The target is bacterioferritin.

Target sequence: MTKNEAIAKLAELAAVWYGNSKQHAVFAAYNKFNGYNKLAEKFAEEASEEFAEANEAINRLIELGCQPTDLATAIKTVEFDLSADPKEQLELDLKYGTDDSAIQELSLLSQAFADDYITQELIQKWIKGEKEHIDWNRQHRQLIEKVGYDNYLLEML

Starting minibinder sequence: SPAKDMLKKLKNYLALLKELVKEAEESGDPEDKENLAFYKQQVKNVKEDIVQLEAAIAEMDAAAQ

Modelled complex:
């Protein structure tokens, strides 16, 4: 991946993270409305983190010399599926970049910035955040399988 | 009462979570070791919920006297 391709990819990631932030905010709102307060808090935290990550990507792109026209991709709407059901929310969350392919993509991006350790530090932080969210998602999906959905939802109140 | 019914459900769930912890402790699978910390956290969370609900029930019972 060339440096210019990596810059374009970073702008694309910002757009994806803005979209994920909105998706997770809606999941948080549905869960709060339905009384699943612990799950609502978690998705609200994820929404806030993703919004901040998108902003960090924008800030770094500007520091790397991007002009406003270079950032048009970062504000494009990325559509995400929605659900009011926590089990489906976990499945949709996995589908849209909460998996090992997201870490592999960030790892490739990291290699393109090998001599730019400021951007490297940001990417390493993002990789750690993705790993934590992937583990959380897997553990919750496995918990549903182990204890049953009714018990899982009881815990999420 | 709904609160006492919830307390019973939480206590039953706590027992199930403790069984999951024991199973994970006895497993040789590396994924189960990672899940062990997660299951222990769920035990802790449910214990805290039980304490809070018991306190709420006691307050409601006292107010009804």
């Amino acid at each position: 991946m060339t440096k210019n391709e990596a810059i374009a990819k970073l702008a694309e990631l910002a757009a994806v993270w803005y979209g994920n932030s909105k998706q997770h905010a809606v999941f948080a709102a549905y869960n709060k409305f339905n009384g699943y307060n612990k799950l609502a808090e978690k998705f609200a935290e994820e929404a806030s983190e993703e919004f901040a990550e998108a902003n960090e990507a924008i800030n770094r792109l500007i520091e790397l010399g991007c002009q406003p026209t270079d950032l048009a991709t970062a504000i494009k709407t990325v559509e995400f599926d929605l659900s009011a059901d926590p089990k489906e929310q976990l499945e949709l969350d996995l589908k849209y970049g909460t998996d090992d392919s997201a870490i592999q993509e960030l790892s490739l991006l990291s290699q393109a910035f090998a001599d730019d350790y400021i951007t490297q530090e940001l990417i390493q932080k993002w990789i750690k955040g993705e790993k934590e969210h992937i583990d959380w998602n897997r553990q919750h999906r496995q918990l549903i399988e182990k204890v049953g959905y009714d018990n899982y939802l009881l815990e999420m109140l | 009462s709904p609160a006492k019914d919830m307390l019973k459900k939480l206590k039953n769930y706590l027992a199930l979570l403790k069984e999951l912890v024991k199973e994970a402790e006895e497993s040789g699978d590396p994924e189960d070791k990672e899940n062990l910390a997660f299951y222990k956290q769920q035990v802790k969370n449910v214990k805290e919920d039980i304490v809070q609900l018991e306190a709420a029930i006691a307050e409601m019972d006292a107010a009804a006297q």

All structures and binding effects described here are computed predictions, and none has been measured.

The first candidate, N35K/Y39T/V46K, has far lower predicted affinity than the starting design, which remains the working design. Originally, binder N35 hydrogen-bonds to target R138 and Q142, while binder Y39 and V46 rest against target L143 and E155, respectively. The mutant cannot be placed reliably, so explanations are tentative: a lysine at 35 may be repelled by R138, and threonine may be too short to cover L143.

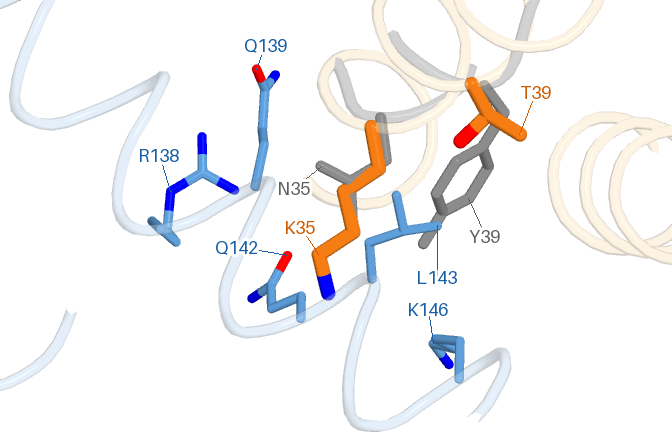
N35K/Y39T overlaid on the earlier pose near target R138, Q142 and L143, with old side chains gray, new ones orange and target residues blue. Each close-up shows one of several predicted models, with close polar atoms joined by dashes; the text goes by what most predictions agree on, which may be fewer bonds.

E31H/E34Y also gives much lower predicted affinity. Both glutamates lie on the binder's second helix and form salt bridges with target R138; E31 also hydrogen-bonds to target Q142, while E34 sits near the similarly charged target D135. No dependable complex emerges, but removing both acids plausibly leaves R138 without a charge partner.

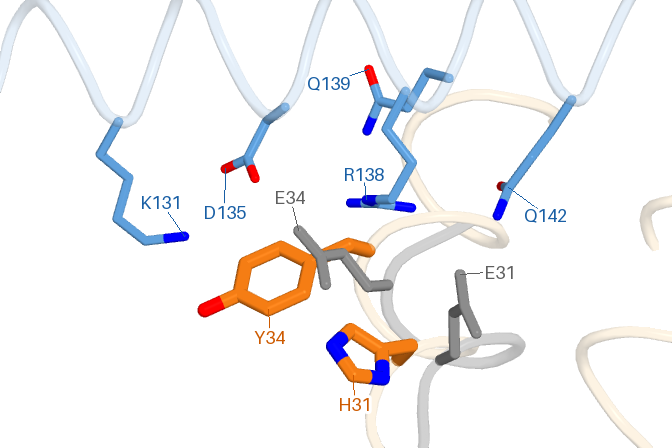
E31H/E34Y beside target D135, R138 and Q142.

With N35T/F38S, predicted affinity is far lower. Binder F38 lays its ring against target Q139, H140 and L143, a surface that a small, polar serine could hardly cover. Threonine at 35 may also miss asparagine's hydrogen bonds. The new binding geometry is uncertain, and either mutation could be responsible.

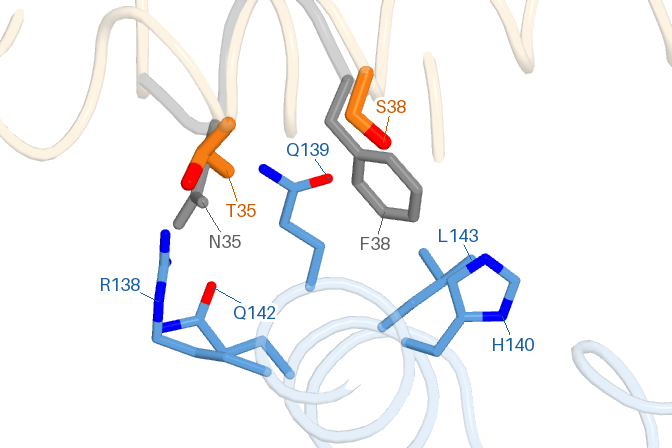
N35T/F38S with target R138, Q139, H140 and L143.

L17F/F38H makes predicted affinity much lower. Binder L17, on the first helix, only grazes target L143 and V147, and phenylalanine adds bulk there. Histidine keeps a ring at 38, but a smaller, more polar one that may suit L143 poorly. Without a trustworthy model of the complex, this remains an inference.

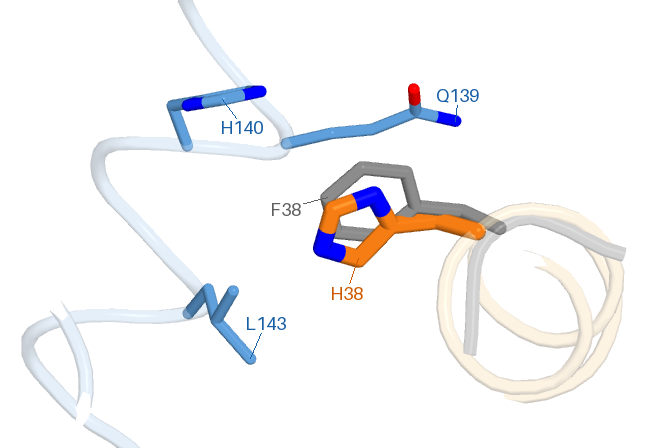
F38H overlaid on the earlier pose, with target Q139, H140 and L143.

Predicted affinity is lower for L10M/N35V. In the working design, binder L10 lies against target L154, and methionine preserves its nonpolar character. Valine, however, cannot make the side-chain hydrogen bonds of binder N35 to target R138 and Q142. That is a possible cost, although the candidate's placement is unresolved.

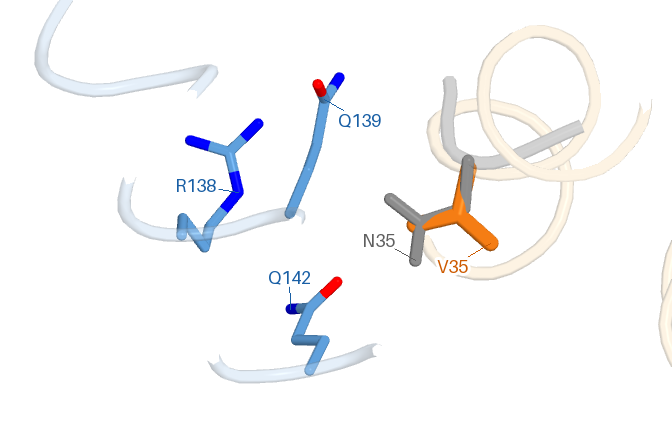
N35V near target R138, Q139 and Q142.

Y13I/Y39F/Q42R likewise has lower predicted affinity. Binder Y13 contacts target V147, N151 and E155 and hydrogen-bonds to E155; isoleucine has neither its ring nor its hydroxyl. Y39F removes a hydroxyl near target L143, and Q42R adds positive charge near E155. The new contacts cannot be established, and the effects of the three mutations are not separable.

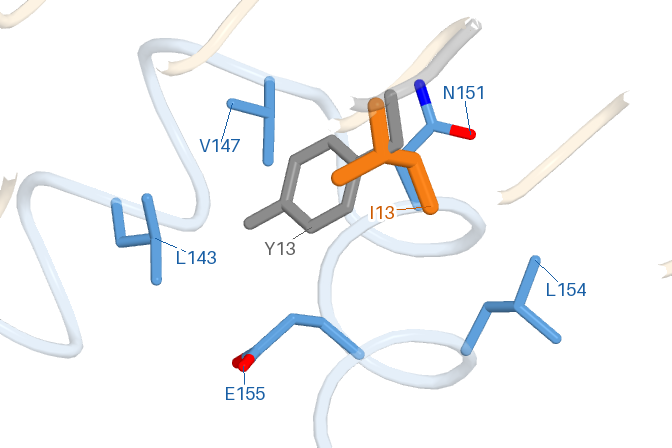
Y13I among target V147, N151 and E155.

For L10S/E34A, predicted affinity is far higher, and this candidate becomes the working design. Serine at 10 only brushes target L154. Alanine at 34 has no lasting target contact, giving up both the salt bridge to target R138 and the unfavorable proximity to target D135. Elsewhere, binder Q42 gains contact with target L143. Reduced repulsion or a small adjustment in packing may contribute, but these contacts do not readily explain so large a gain.

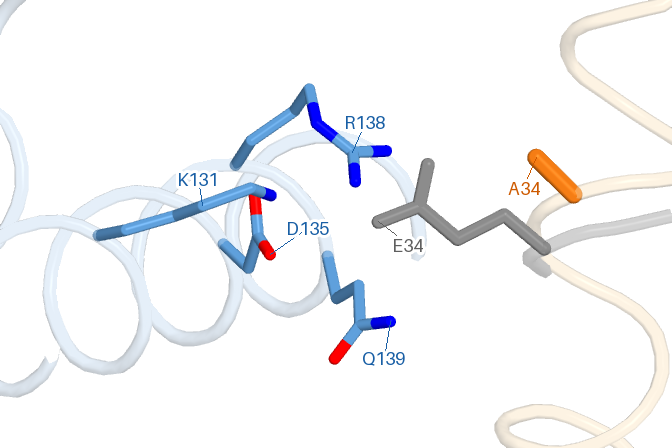
E34A beside target K131, D135 and R138.

Y13N/V46K has much lower predicted affinity than the new working design. Asparagine is probably too short to reproduce the contacts of binder Y13 with target V147, N151 and E155. Lysine at 46 might in principle pair with E155, which valine lies against, but both candidates containing it have fared badly. Neither yields a reliable bound structure.

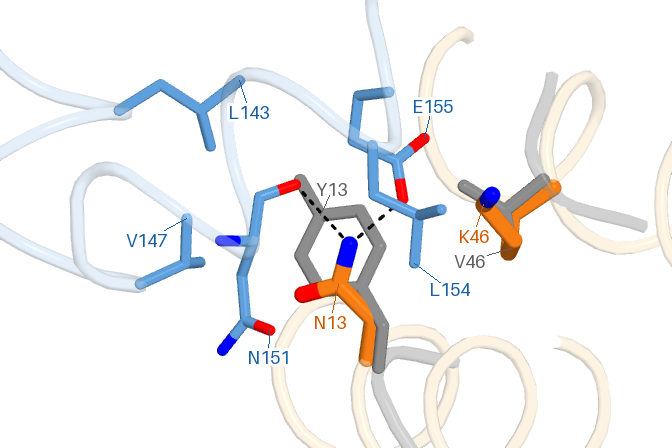
Y13N/V46K with target V147, N151 and E155.

M6F/K18F leaves predicted affinity far lower. Binder M6 touches target L157 in the working design, whereas binder K18 has no consistent partner on the target. A rigid ring may fit poorly in place of flexible methionine, or phenylalanine at 18 may disturb the binder itself. With the binding mode undetermined, the cause is unclear.

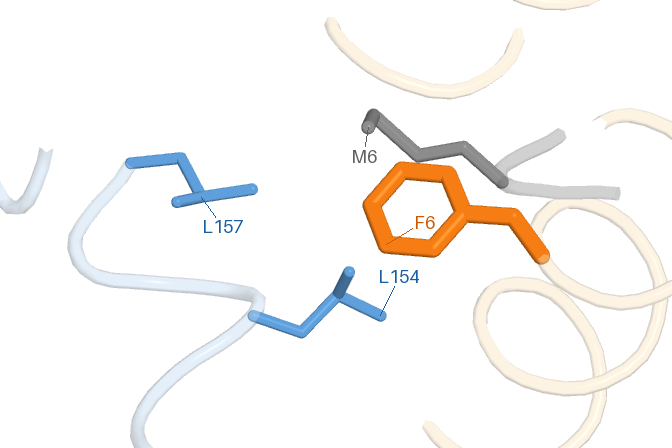
M6F near target L154 and L157.

The candidate Y13S/N35T/Q42H shows far lower predicted affinity. It removes the ring of binder Y13 from target V147, N151 and E155, alters the hydrogen-bonding side chain at 35, and changes the residue lying against target L143 and E155. Its position on the target is uncertain, but the result fits the other replacements of Y13 in suggesting that tyrosine matters there.

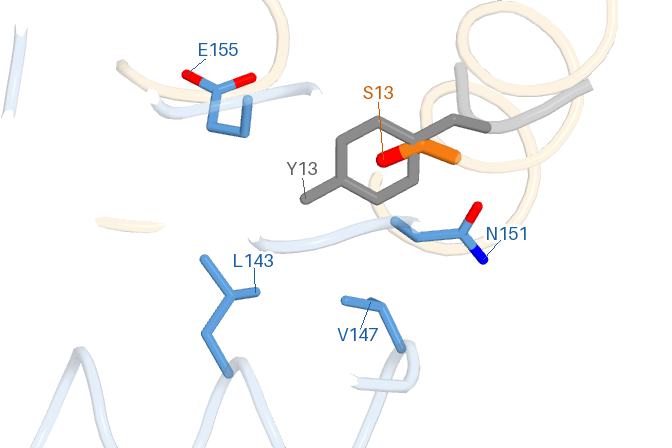
Y13S among target L143, V147, N151 and E155.

Predicted affinity is much lower with E31A/N35S/F38L. Alanine cannot keep the hydrogen bond from binder E31 to target Q142, and serine at 35 may fall short of target R138 and Q142. Leucine at 38 remains hydrophobic but lacks phenylalanine's flat face. No convincing complex is available to distinguish these possibilities.

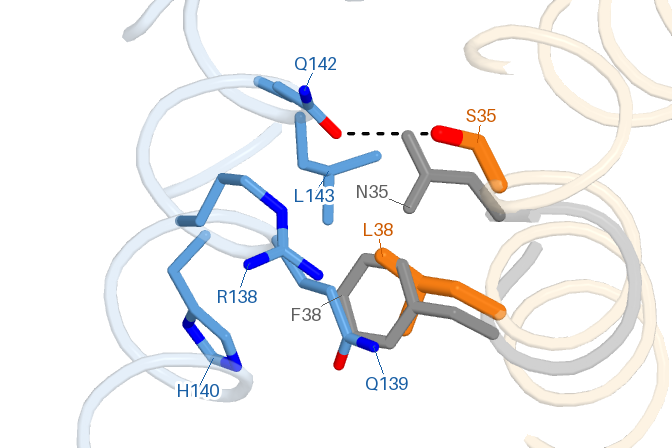
N35S/F38L with target R138, Q139, H140, Q142 and L143.

L16I/F38I also results in far lower predicted affinity. Binder L16 normally meets target V147, and binder F38 covers target Q139, H140 and L143. Both replacements are nonpolar, so shape may matter as well as hydrophobicity: isoleucine branches close to the backbone and offers a different packing surface. The modelled arrangement is too uncertain to confirm this.

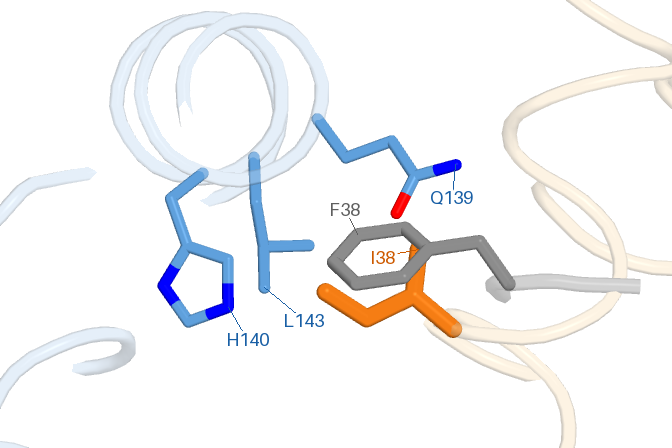
F38I beside target Q139, H140 and L143.

M6A/E31D/Q42H gives lower predicted affinity. Histidine at 42 keeps the contacts with target L143 and E155 and adds a hydrogen bond to E155, as does binder N45. However, alanine at 6 loses target L157 and only skims target L154, while the shorter acid at 31 no longer reaches target Q142. Binder N35 also loses its hydrogen bonds, and binder L20 its contact with target K146. These losses appear to outweigh the gains around E155.

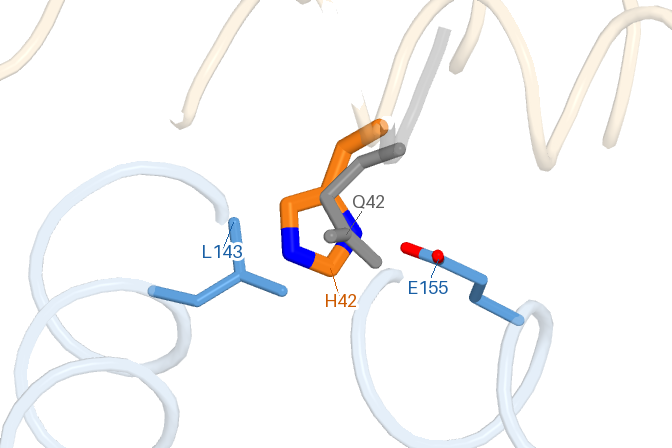
Q42H with target L143 and E155.

With A34E/Q42R, predicted affinity is higher, and both mutations enter the working design. Arginine at 42 still lies along target L143 and E155 and now forms a salt bridge with E155, to which binder N45 gains a hydrogen bond. The restored glutamate at 34 again pairs with target R138 close to target D135, while binder N35 loses its hydrogen bond to R138. Arginine's long, positively tipped side chain is a plausible source of the gain, though it is not tested alone. The result suggests that the earlier loss with Y13I/Y39F/Q42R owed more to the other two mutations.

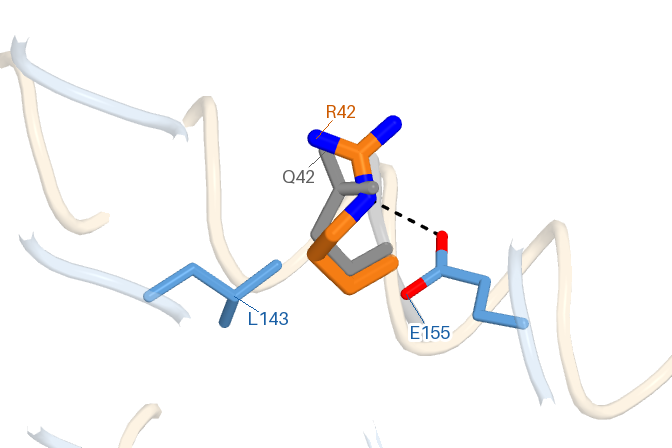
Q42R with target L143 and E155.

S10Y/E34Y/N35D has higher predicted affinity still and becomes the working design. Tyrosine at 10 rests on target L154 and hydrogen-bonds to its backbone. Tyrosine at 34 replaces a like-charge encounter with target D135 by packing and a hydrogen bond. Aspartate at 35 takes up a salt bridge with target R138 and both touches and hydrogen-bonds to target Q139. Binder E31 and Y39 gain packing against target R138 and K146, respectively, while binder M6 leaves target L157. E34Y may be accommodated here, unlike in E31H/E34Y, because acids at 31 and 35 are available to pair with R138.

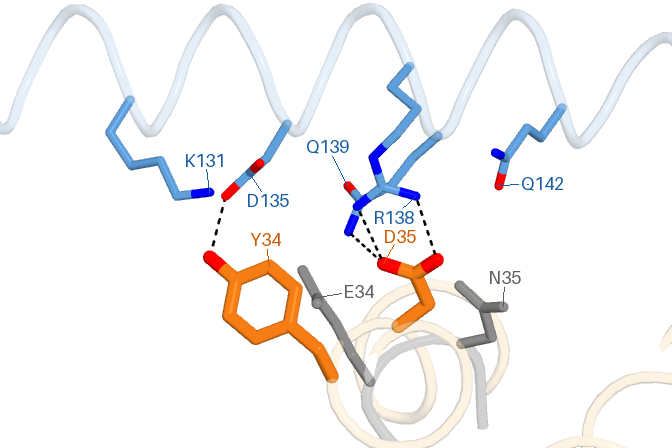
E34Y/N35D beside target D135, R138 and Q139.

For E31P/R42M/N45S, predicted affinity is far lower. Proline, which tends to disrupt helices, keeps none of the contacts of binder E31 with target R138 and Q142, and positions 42 and 45 lose their links to target E155. The binder adopts a different pose, with M42 and S45 against target I75 and S45 making backbone-involving hydrogen bonds to target I75 and T77. Removing charge partners for both R138 and E155 may explain the departure from the earlier arrangement.

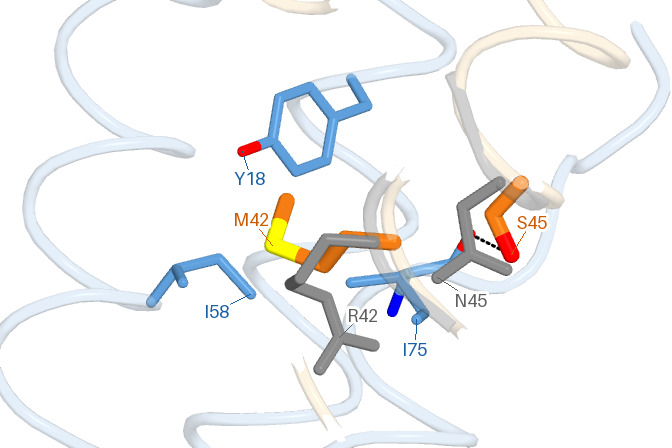
R42M/N45S with the old binder overlaid on the new pose, near target Y18, I58 and I75.

The best design overall is the working design reached with S10Y/E34Y/N35D. It differs from the start by L10Y/E34Y/N35D/Q42R, has far higher predicted affinity, and forms a confidently modelled interface.

Final sequence: SPAKDMLKKYKNYLALLKELVKEAEESGDPEDKYDLAFYKQRVKNVKEDIVQLEAAIAEMDAAAQ

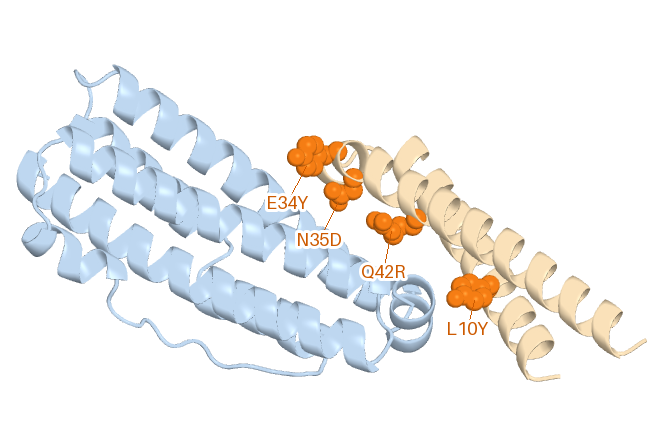
The final complex, with the target pale blue, the binder pale orange and side chains that differ from the start as orange spheres.

The predictions favor a binder that covers the target's nonpolar L143, V147 and L154 and complements the charges around them. On the binder's first helix, this means tyrosines at 10 and 13, which combine packing with hydrogen bonds to target L154 and E155, supported by nonpolar M6, L16 and L20. On the second helix, it means phenylalanine at 38 against target Q139, H140 and L143, with binder Y39 against target K146.

Around that core, the favored binder has acids at 31 and 35 for target R138, tyrosine at 34 for target D135, and aspartate at 49 for target K38. Target E155 is met by arginine at 42, a hydrogen-bonding asparagine at 45 and valine at 46.

Because every candidate combines mutations, these individual preferences are inferences. The predictions argue against replacing binder Y13 or F38 with smaller side chains, even hydrophobic ones, shortening or neutralizing binder E31, placing lysine at 35 or 46, and leaving target R138 without an acidic partner.